# Mutating a minibinder against a bacterial ABM domain-containing protein

Target sequence: MILRGTTADFRGVELAFFRLKNDVSEAQLLAFSERVDNMFLANQEGLLARFLLRGNAGHYADVTFATTQTRAEEICQLWLSHVAAKAYLTLLDECSVDMSFWTRIG

Starting binder sequence: NPKESAKRLKLKILYYAPKYRLLREGKKYTKEEFREALFEHIKEAVKNEPDITEEDIREAIDYQMAQ

Predicted starting complex, target first:
């Protein structure tokens, strides 16, 4: 979890929805997610908050709040170049991944 | 195949940000113009990845656009 004191100022959001690969546990997801927080996301300027969510029937969401929508998009692309972030991505069922980017209007 | 799965996920991630940028610019694209714009952006993003071919990129774009 990332949670900055200025989180209320967010203007950008990324929503990522996914399922896990068949042999991957939620405990593994949480362990890899913590490494992503500590080694990658904590260093990203303009990232204000990040949450990993459990839904129904084996669905998950990874939600980030950034200063702007453009900053959320940039951070998303940087996931592809960090060792901890790439390791996290190997846990996901790639066909299930759905992503979107949003700007806050209220 | 784990290597192919990783390649597909990388290309999926690289599809989404240019898609949203192109839509945000408000420019009307034909379907073909949009496909080519996505192709050029993804090609630049993976230019140093010898295992990702132009065909891989086009297949990924076509798959995502068909969803």
């Amino acid at each position: 979890m990332i949670l900055r004191g200025t989180t209320a100022d967010f203007r950008g959001v990324e929503l990522a929805f996914f399922r896990l690969k068949n042999d991957v546990s939620e405990a593994q997801l949480l362990a890899f997610s913590e490494r992503v927080d500590n080694m990658f996301l904590a260093n990203q300027e303009g990232l204000l908050a990040r949450f990993l969510l459990r839904g129904n029937a084996g669905h998950y969401a990874d939600v980030t709040f950034a200063t702007t929508q453009t900053r959320a998009e940039e951070i998303c692309q940087l996931w592809l170049s960090h060792v901890a972030a790439k390791a996290y991505l190997t846990l996901l069922d790639e066909c299930s991944v759905d992503m979107s980017f949003w700007t806050r209007i209220g | 195949n784990p290597k192919e799965s990783a390649k597909r996920l990388k290309l999926k991630i690289l599809y989404y940000a240019p898609k949203y940028r192109l839509l945000r610019e408000g420019k009307k694209y034909t379907k073909e113009e949009f496909r080519e714009a996505l192709f050029e952006h993804i090609k630049e993003a993976v230019k140093n990845e010898p295992d990702i071919t132009e065909e891989d990129i086009r297949e990924a774009i076509d798959y995502q656009m068909a969803q």

All structures and effects on binding described here were computed, and none was tested by experiment.

## K12M

Methionine replaced binder Lys12, which hydrogen-bonded to the target backbone at Glu94 and Val97 and rested against Val97. The model judged this variant far less likely to bind than the starting design, which remained the baseline. No reliable bound arrangement emerged, probably because methionine lacks the amino group that lysine offers to backbone carbonyls.

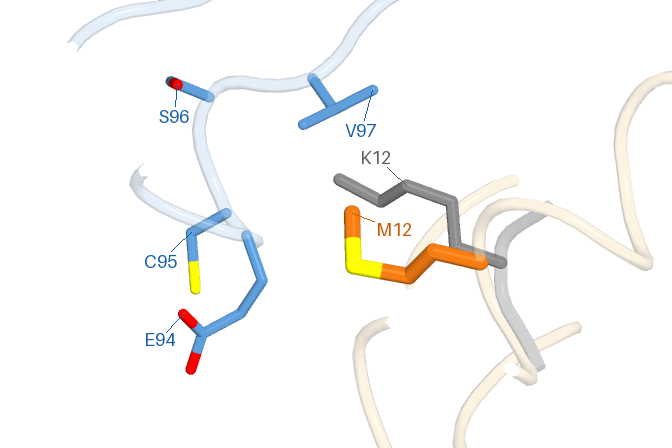
K12M near target Glu94 to Val97, with the old side chain gray, the new one orange and target residues blue. Each close-up shows one of several predicted models, with close polar atoms joined by dashes; some don't hold up in repeat predictions, and the text doesn't count them.

## A17I

Binder Ala17, which lay against target Glu73 and Gln77, became isoleucine. Binding was predicted to be far more likely, and the variant became the baseline. Ile17 kept those neighbors and also reached target Cys76 and Phe101, suggesting that it filled a partly hydrophobic space that a methyl group had left open.

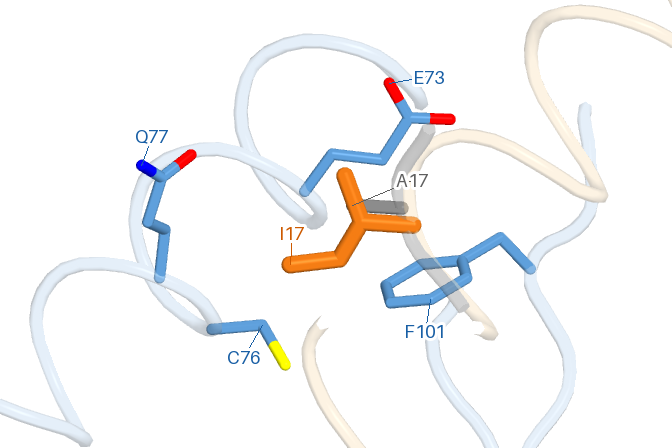
A17I among target Glu73, Cys76, Gln77 and Phe101.

## L9G and L14I

Two binder leucines changed together: Leu9, which touched target Leu89, Glu94 and Val97, and Leu14, which touched target Leu80. By the model, the variant was far less likely to bind than the baseline, and its placement was uncertain. Glycine removes a nonpolar side chain and loosens helices, a plausible cause, although L14I may have contributed.

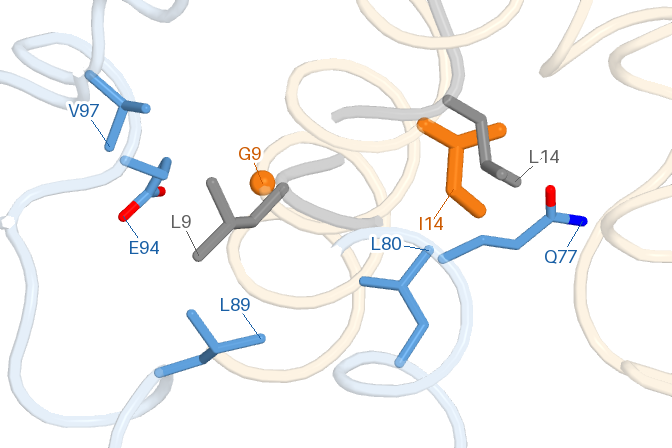
L9G and L14I with target Gln77, Leu80, Leu89, Glu94 and Val97.

## I17Q

Glutamine took the place of binder Ile17, which sat among target Glu73, Cys76, Gln77 and Phe101. The model rated binding less likely, so isoleucine stayed. Gln17 hydrogen-bonded to target Gln77 but gave up the packing. Apparently a polar contact could not repay the loss of nonpolar burial here.

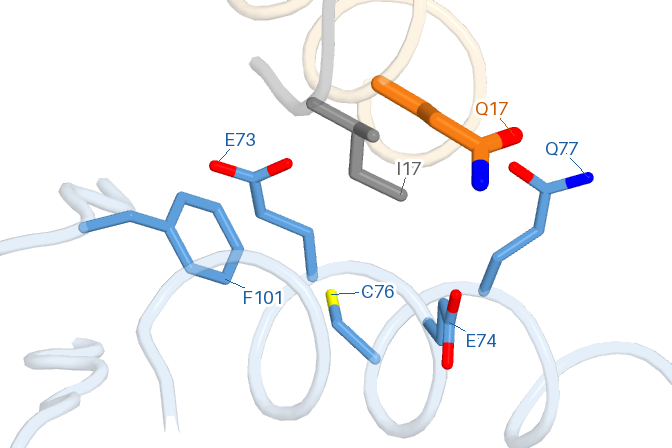
I17Q beside target Glu73, Cys76, Gln77 and Phe101.

## R8P, L9H and I17L

This variant altered binder Arg8, salt-bridged to target Glu94; Leu9, against target Leu89, Glu94 and Val97; and Ile17, by target Cys76 and Phe101. It came out far less likely to bind in the model, with no dependable complex. Proline may have disrupted the helix, and histidine may have been too polar for its site, but the effects were not separated.

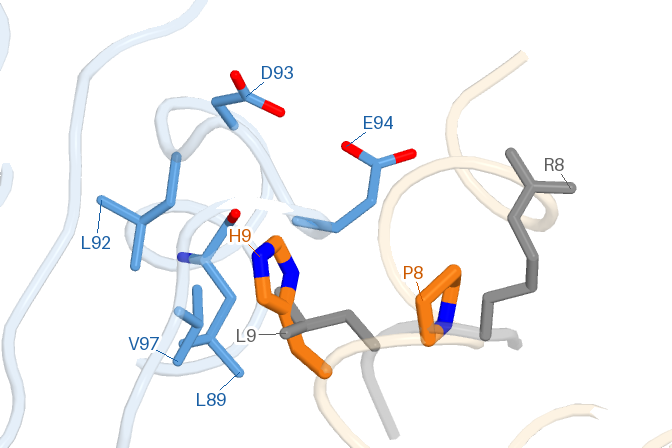
L9H and R8P near target Leu89, Glu94 and Val97.

## L9V, I13F and Y16V

Binder Leu9 was mutated along with Ile13, which contacted target Leu80, Leu89 and Met99, and Tyr16, which lay on target Asp98 and Met99 and hydrogen-bonded to Asp98. The predicted likelihood of binding fell sharply. The model could not place the binder with confidence. The valines, shorter and less suited to helices, may have weakened packing, or phenylalanine may have crowded it.

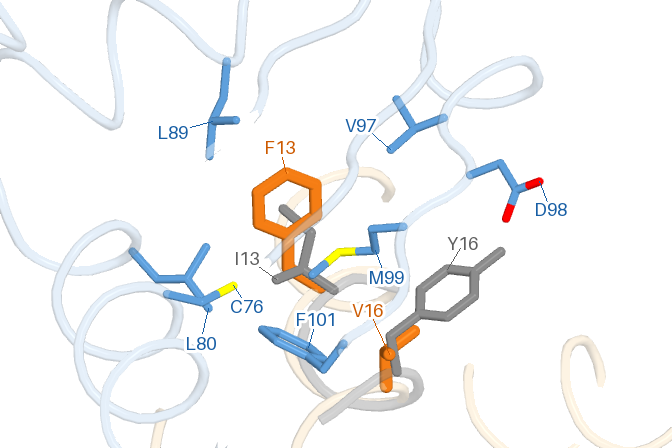
I13F and Y16V with target Leu80, Leu89, Asp98 and Met99.

## L14F and I17W

Aromatic residues replaced binder Leu14, next to target Leu80, and Ile17, next to target Glu73, Cys76, Gln77 and Phe101. The model found this pair far less likely to bind and settled on no convincing orientation. Tryptophan may have overfilled the space that suited isoleucine, though Phe14 could also have interfered.

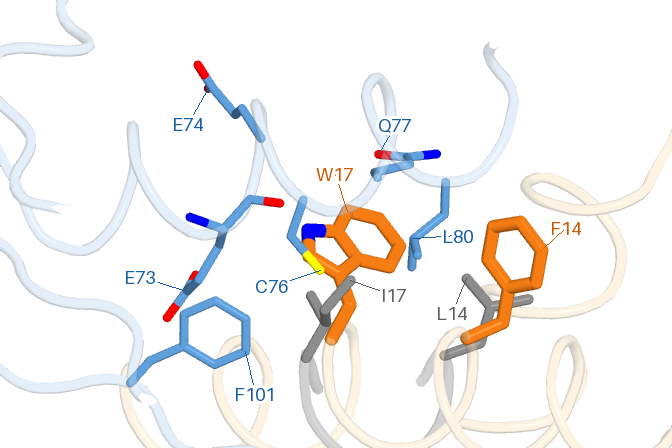
I17W and L14F near target Cys76, Gln77, Leu80 and Phe101.

## R8Y and Y20S

Binder Arg8, the salt-bridge partner of target Glu94, became tyrosine, while Tyr20, lying on target Ser100 and Phe101, became serine. The variant was more likely to bind, by the model, and both mutations entered the baseline.

Tyr8 still leaned on target Glu94, although the salt bridge and a hydrogen bond from binder Ser5 disappeared. Ser20 kept touching target Phe101 and hydrogen-bonded to Gln69 and Glu73. These new polar contacts may have helped, but this comparison could not divide the credit.

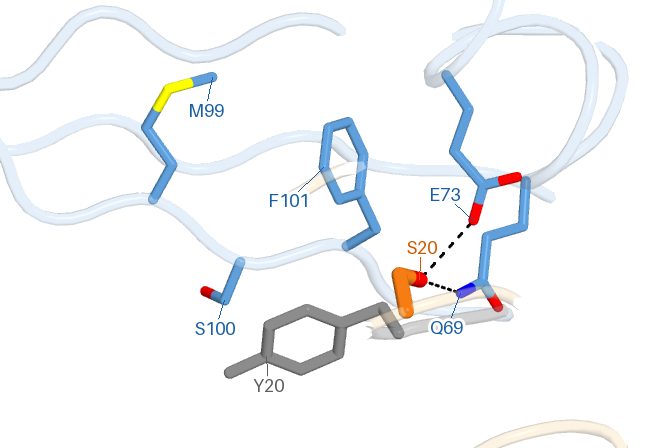
Y20S among target Gln69, Glu73, Ser100 and Phe101.

## S20L and R24H

Leucine replaced binder Ser20, hydrogen-bonded to target Gln69 and Glu73, and histidine replaced binder Arg24, which touched Gln69 and formed a salt bridge with Glu73. Modeled binding became far less likely. No trustworthy complex was obtained, so the loss of polar partners for target Glu73 was only a possible explanation.

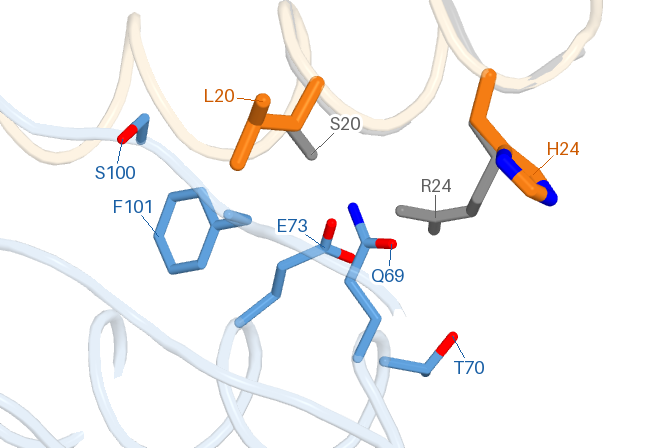
S20L and R24H, laid onto the earlier design's pose, near target Gln69, Glu73 and Phe101.

## Y16F

This mutation removed the hydroxyl of binder Tyr16, which hydrogen-bonded to target Asp98 and covered Asp98 and Met99. The model considered binding about equally likely, and the baseline kept tyrosine. Phe16 preserved the packing without the hydrogen bond, implying that the ring mattered more than the hydroxyl.

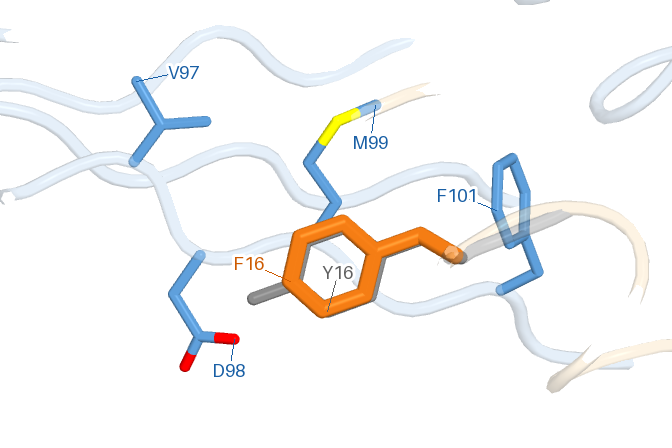
Y16F beside target Asp98 and Met99.

## Y8R

Binder Tyr8, resting on target Glu94, reverted to arginine. The predicted chance of binding hardly moved, so Tyr8 stayed. The salt bridge to Glu94 returned, as did the hydrogen bond from binder Ser5, without evident benefit. This suggested that Y20S had supplied most of the earlier joint gain.

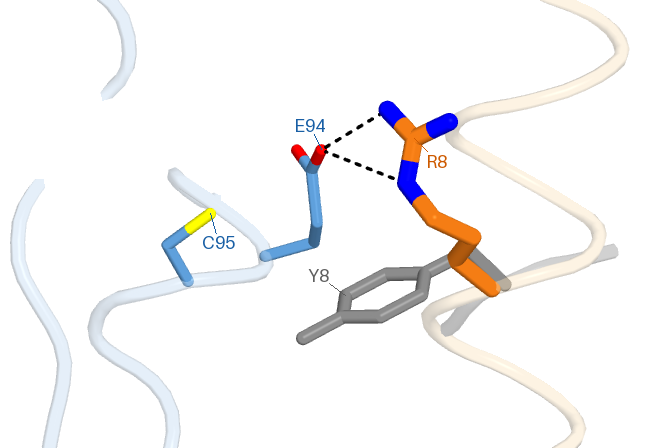
Y8R next to target Glu94 and Cys95.

## Y16F, P18A and S20Y

Three binder residues changed: Tyr16, on target Asp98 and Met99; Pro18, which had no stable target contact; and Ser20, by target Gln69, Glu73 and Phe101. The model rated the combination more likely to bind, making it the baseline.

Phe16 kept the ring contacts, Tyr20 traded serine's hydrogen bonds for packing across target Ser100 and Phe101, and Ala18 made no lasting contact. The contacts did not readily explain the gain. Removing proline may have steadied the binding helix, but P18A was never tested alone.

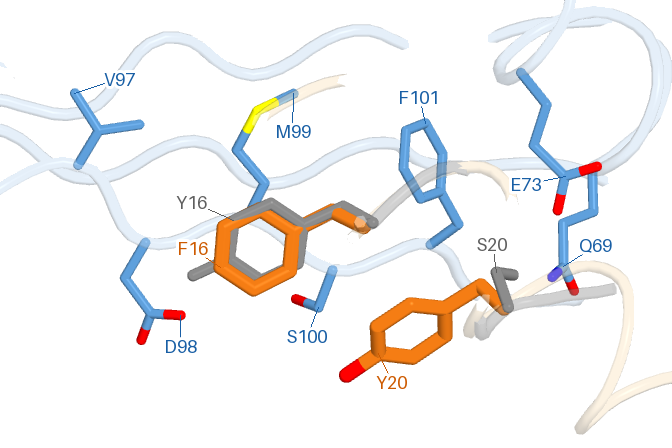
Y16F and S20Y with target Gln69, Glu73 and Asp98 to Phe101.

## I13F and Y20K

Phenylalanine replaced binder Ile13, nestled among target Leu80, Leu89 and Met99, and lysine replaced Tyr20, on target Ser100 and Phe101. The result was far less likely to bind, according to the model. Phe13 additionally reached target Cys76, while Lys20 touched target Gln69 and Phe101 and hydrogen-bonded to the latter's backbone. However, binder Phe16 lost target Asp98, and binder Arg24 lost target Gln69 and Thr70, hinting that the helix sat less well.

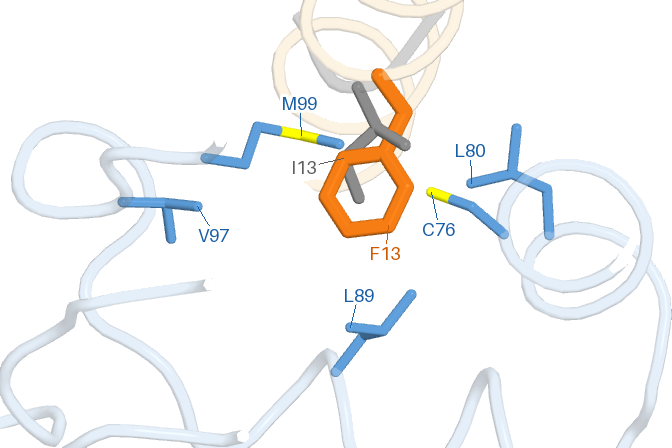
I13F among target Cys76, Leu80, Leu89 and Met99.

## I17L

Binder Ile17, now contacting target Cys76, Gln77 and Phe101, became its isomer leucine. Binding was about as likely as before in the model, and isoleucine was retained. Leu17 kept these contacts and added target Glu73, while binder Leu14 lost Gln77 and binder Arg21 lost its salt bridge to Glu73. The site seemed to accept either medium-sized aliphatic shape.

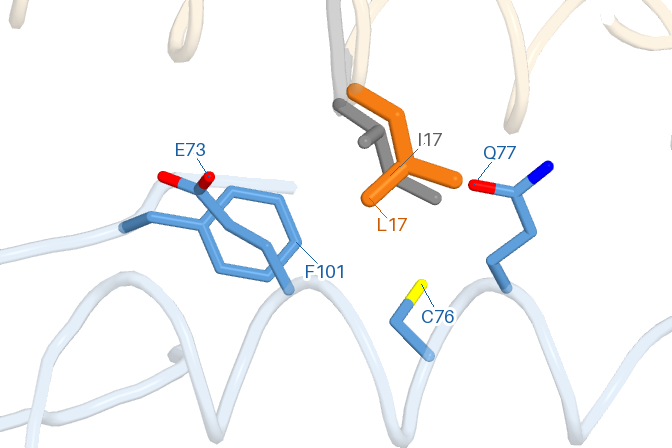
I17L with target Glu73, Cys76, Gln77 and Phe101.

## Y20H, R21L and R24E

This variant changed binder Tyr20, on target Ser100 and Phe101, together with binder Arg21 and Arg24, both salt-bridged to target Glu73. The computed likelihood of binding dropped steeply. His20 hydrogen-bonded to target Gln69 and Glu73, and Leu21 touched Glu73, but the salt bridges vanished and Glu24 brought a negative charge close to that carboxylate. Exchanging attraction for repulsion probably contributed.

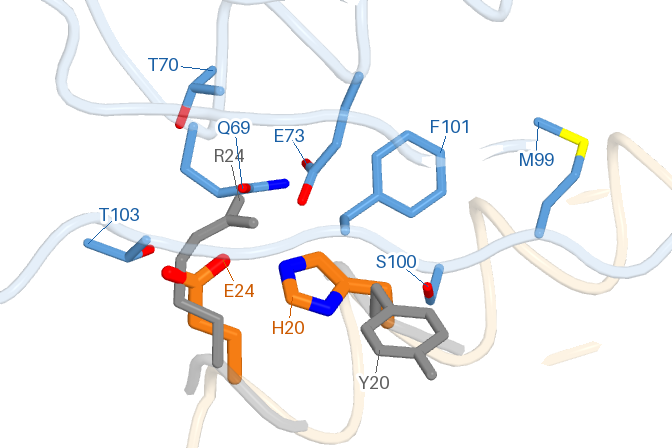
Y20H and R24E near target Gln69, Thr70, Glu73 and Phe101.

## L14V and Y20T

Binder Leu14, against target Gln77 and Leu80, became valine, and Tyr20, against target Ser100 and Phe101, became threonine. The model made this variant far less likely to bind. Val14 only grazed its former partners. Thr20 hydrogen-bonded to target Gln69 and touched Glu73 and Phe101, but binder Phe16 and Arg24 lost contacts. Small size alone seemed an unlikely cause at position 20, given the result with serine; both new residues are β-branched and may have strained the helix.

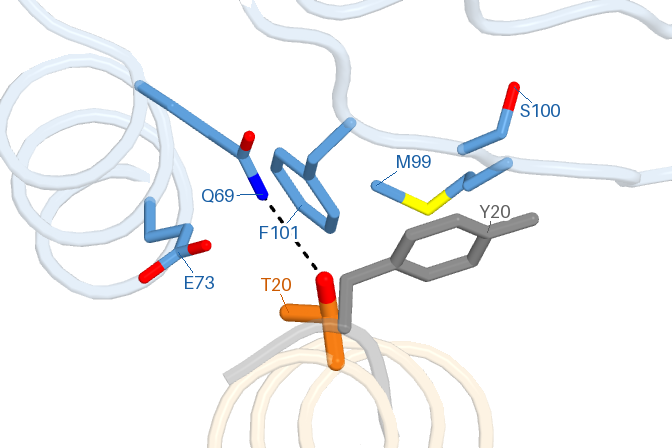
Y20T beside target Gln69, Glu73, Ser100 and Phe101.

## L9R and R24V

Arginine replaced binder Leu9, which met target Leu89, Glu94 and Val97, and valine replaced Arg24, which engaged target Gln69, Thr70 and Glu73. Binding was far less likely by the model. Arg9 formed a salt bridge with target Glu94 but abandoned the nonpolar contacts, and Val24 scarcely reached target Gln69. Binder Lys12, Ile13 and Ile17 also lost contacts, as though the helix had loosened from both ends.

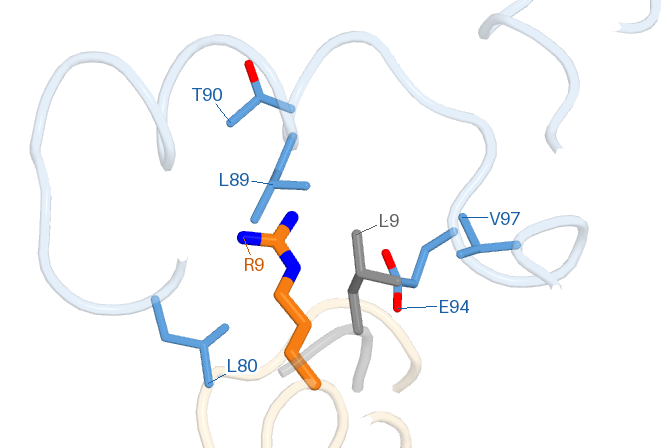
L9R near target Leu89, Glu94 and Val97.

## The final design: R8Y, Y16F, A17I and P18A

The best design was the baseline established by Y16F, P18A and S20Y, which also carried A17I and R8Y and had regained the original Tyr20. It was predicted to be far more likely to bind than the start, with a confidently modeled interface.

Final binder sequence: NPKESAKYLKLKILYFIAKYRLLREGKKYTKEEFREALFEHIKEAVKNEPDITEEDIREAIDYQMAQ

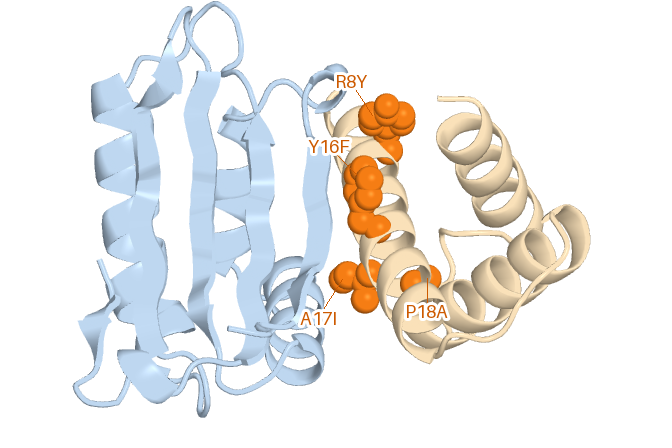
The final complex, with the target pale blue, the binder pale orange and side chains differing from the start as orange spheres.

## What the predictions favored

The binder's first helix carried the interface. The predictions favored an aliphatic face, with Leu9, Ile13 and Leu14 covering target Leu80, Leu89, Val97 and Met99, and isoleucine or leucine at position 17 reaching target Cys76 and Phe101. Around this face they favored Lys12 for the target backbone, an aromatic ring at position 16, and Arg21 and Arg24 opposite target Glu73. Position 8 accepted arginine or tyrosine, and position 20 tyrosine or serine.

The model disfavored methionine at binder position 12 and alanine or glutamine at 17. Other warnings came only from combined mutations and were less certain: proline within the helix, small or polar residues at 9, aromatic bulk at 13, 14 or 17, β-branching at 14, 16 or 20, and loss or reversal of the positive charge facing target Glu73.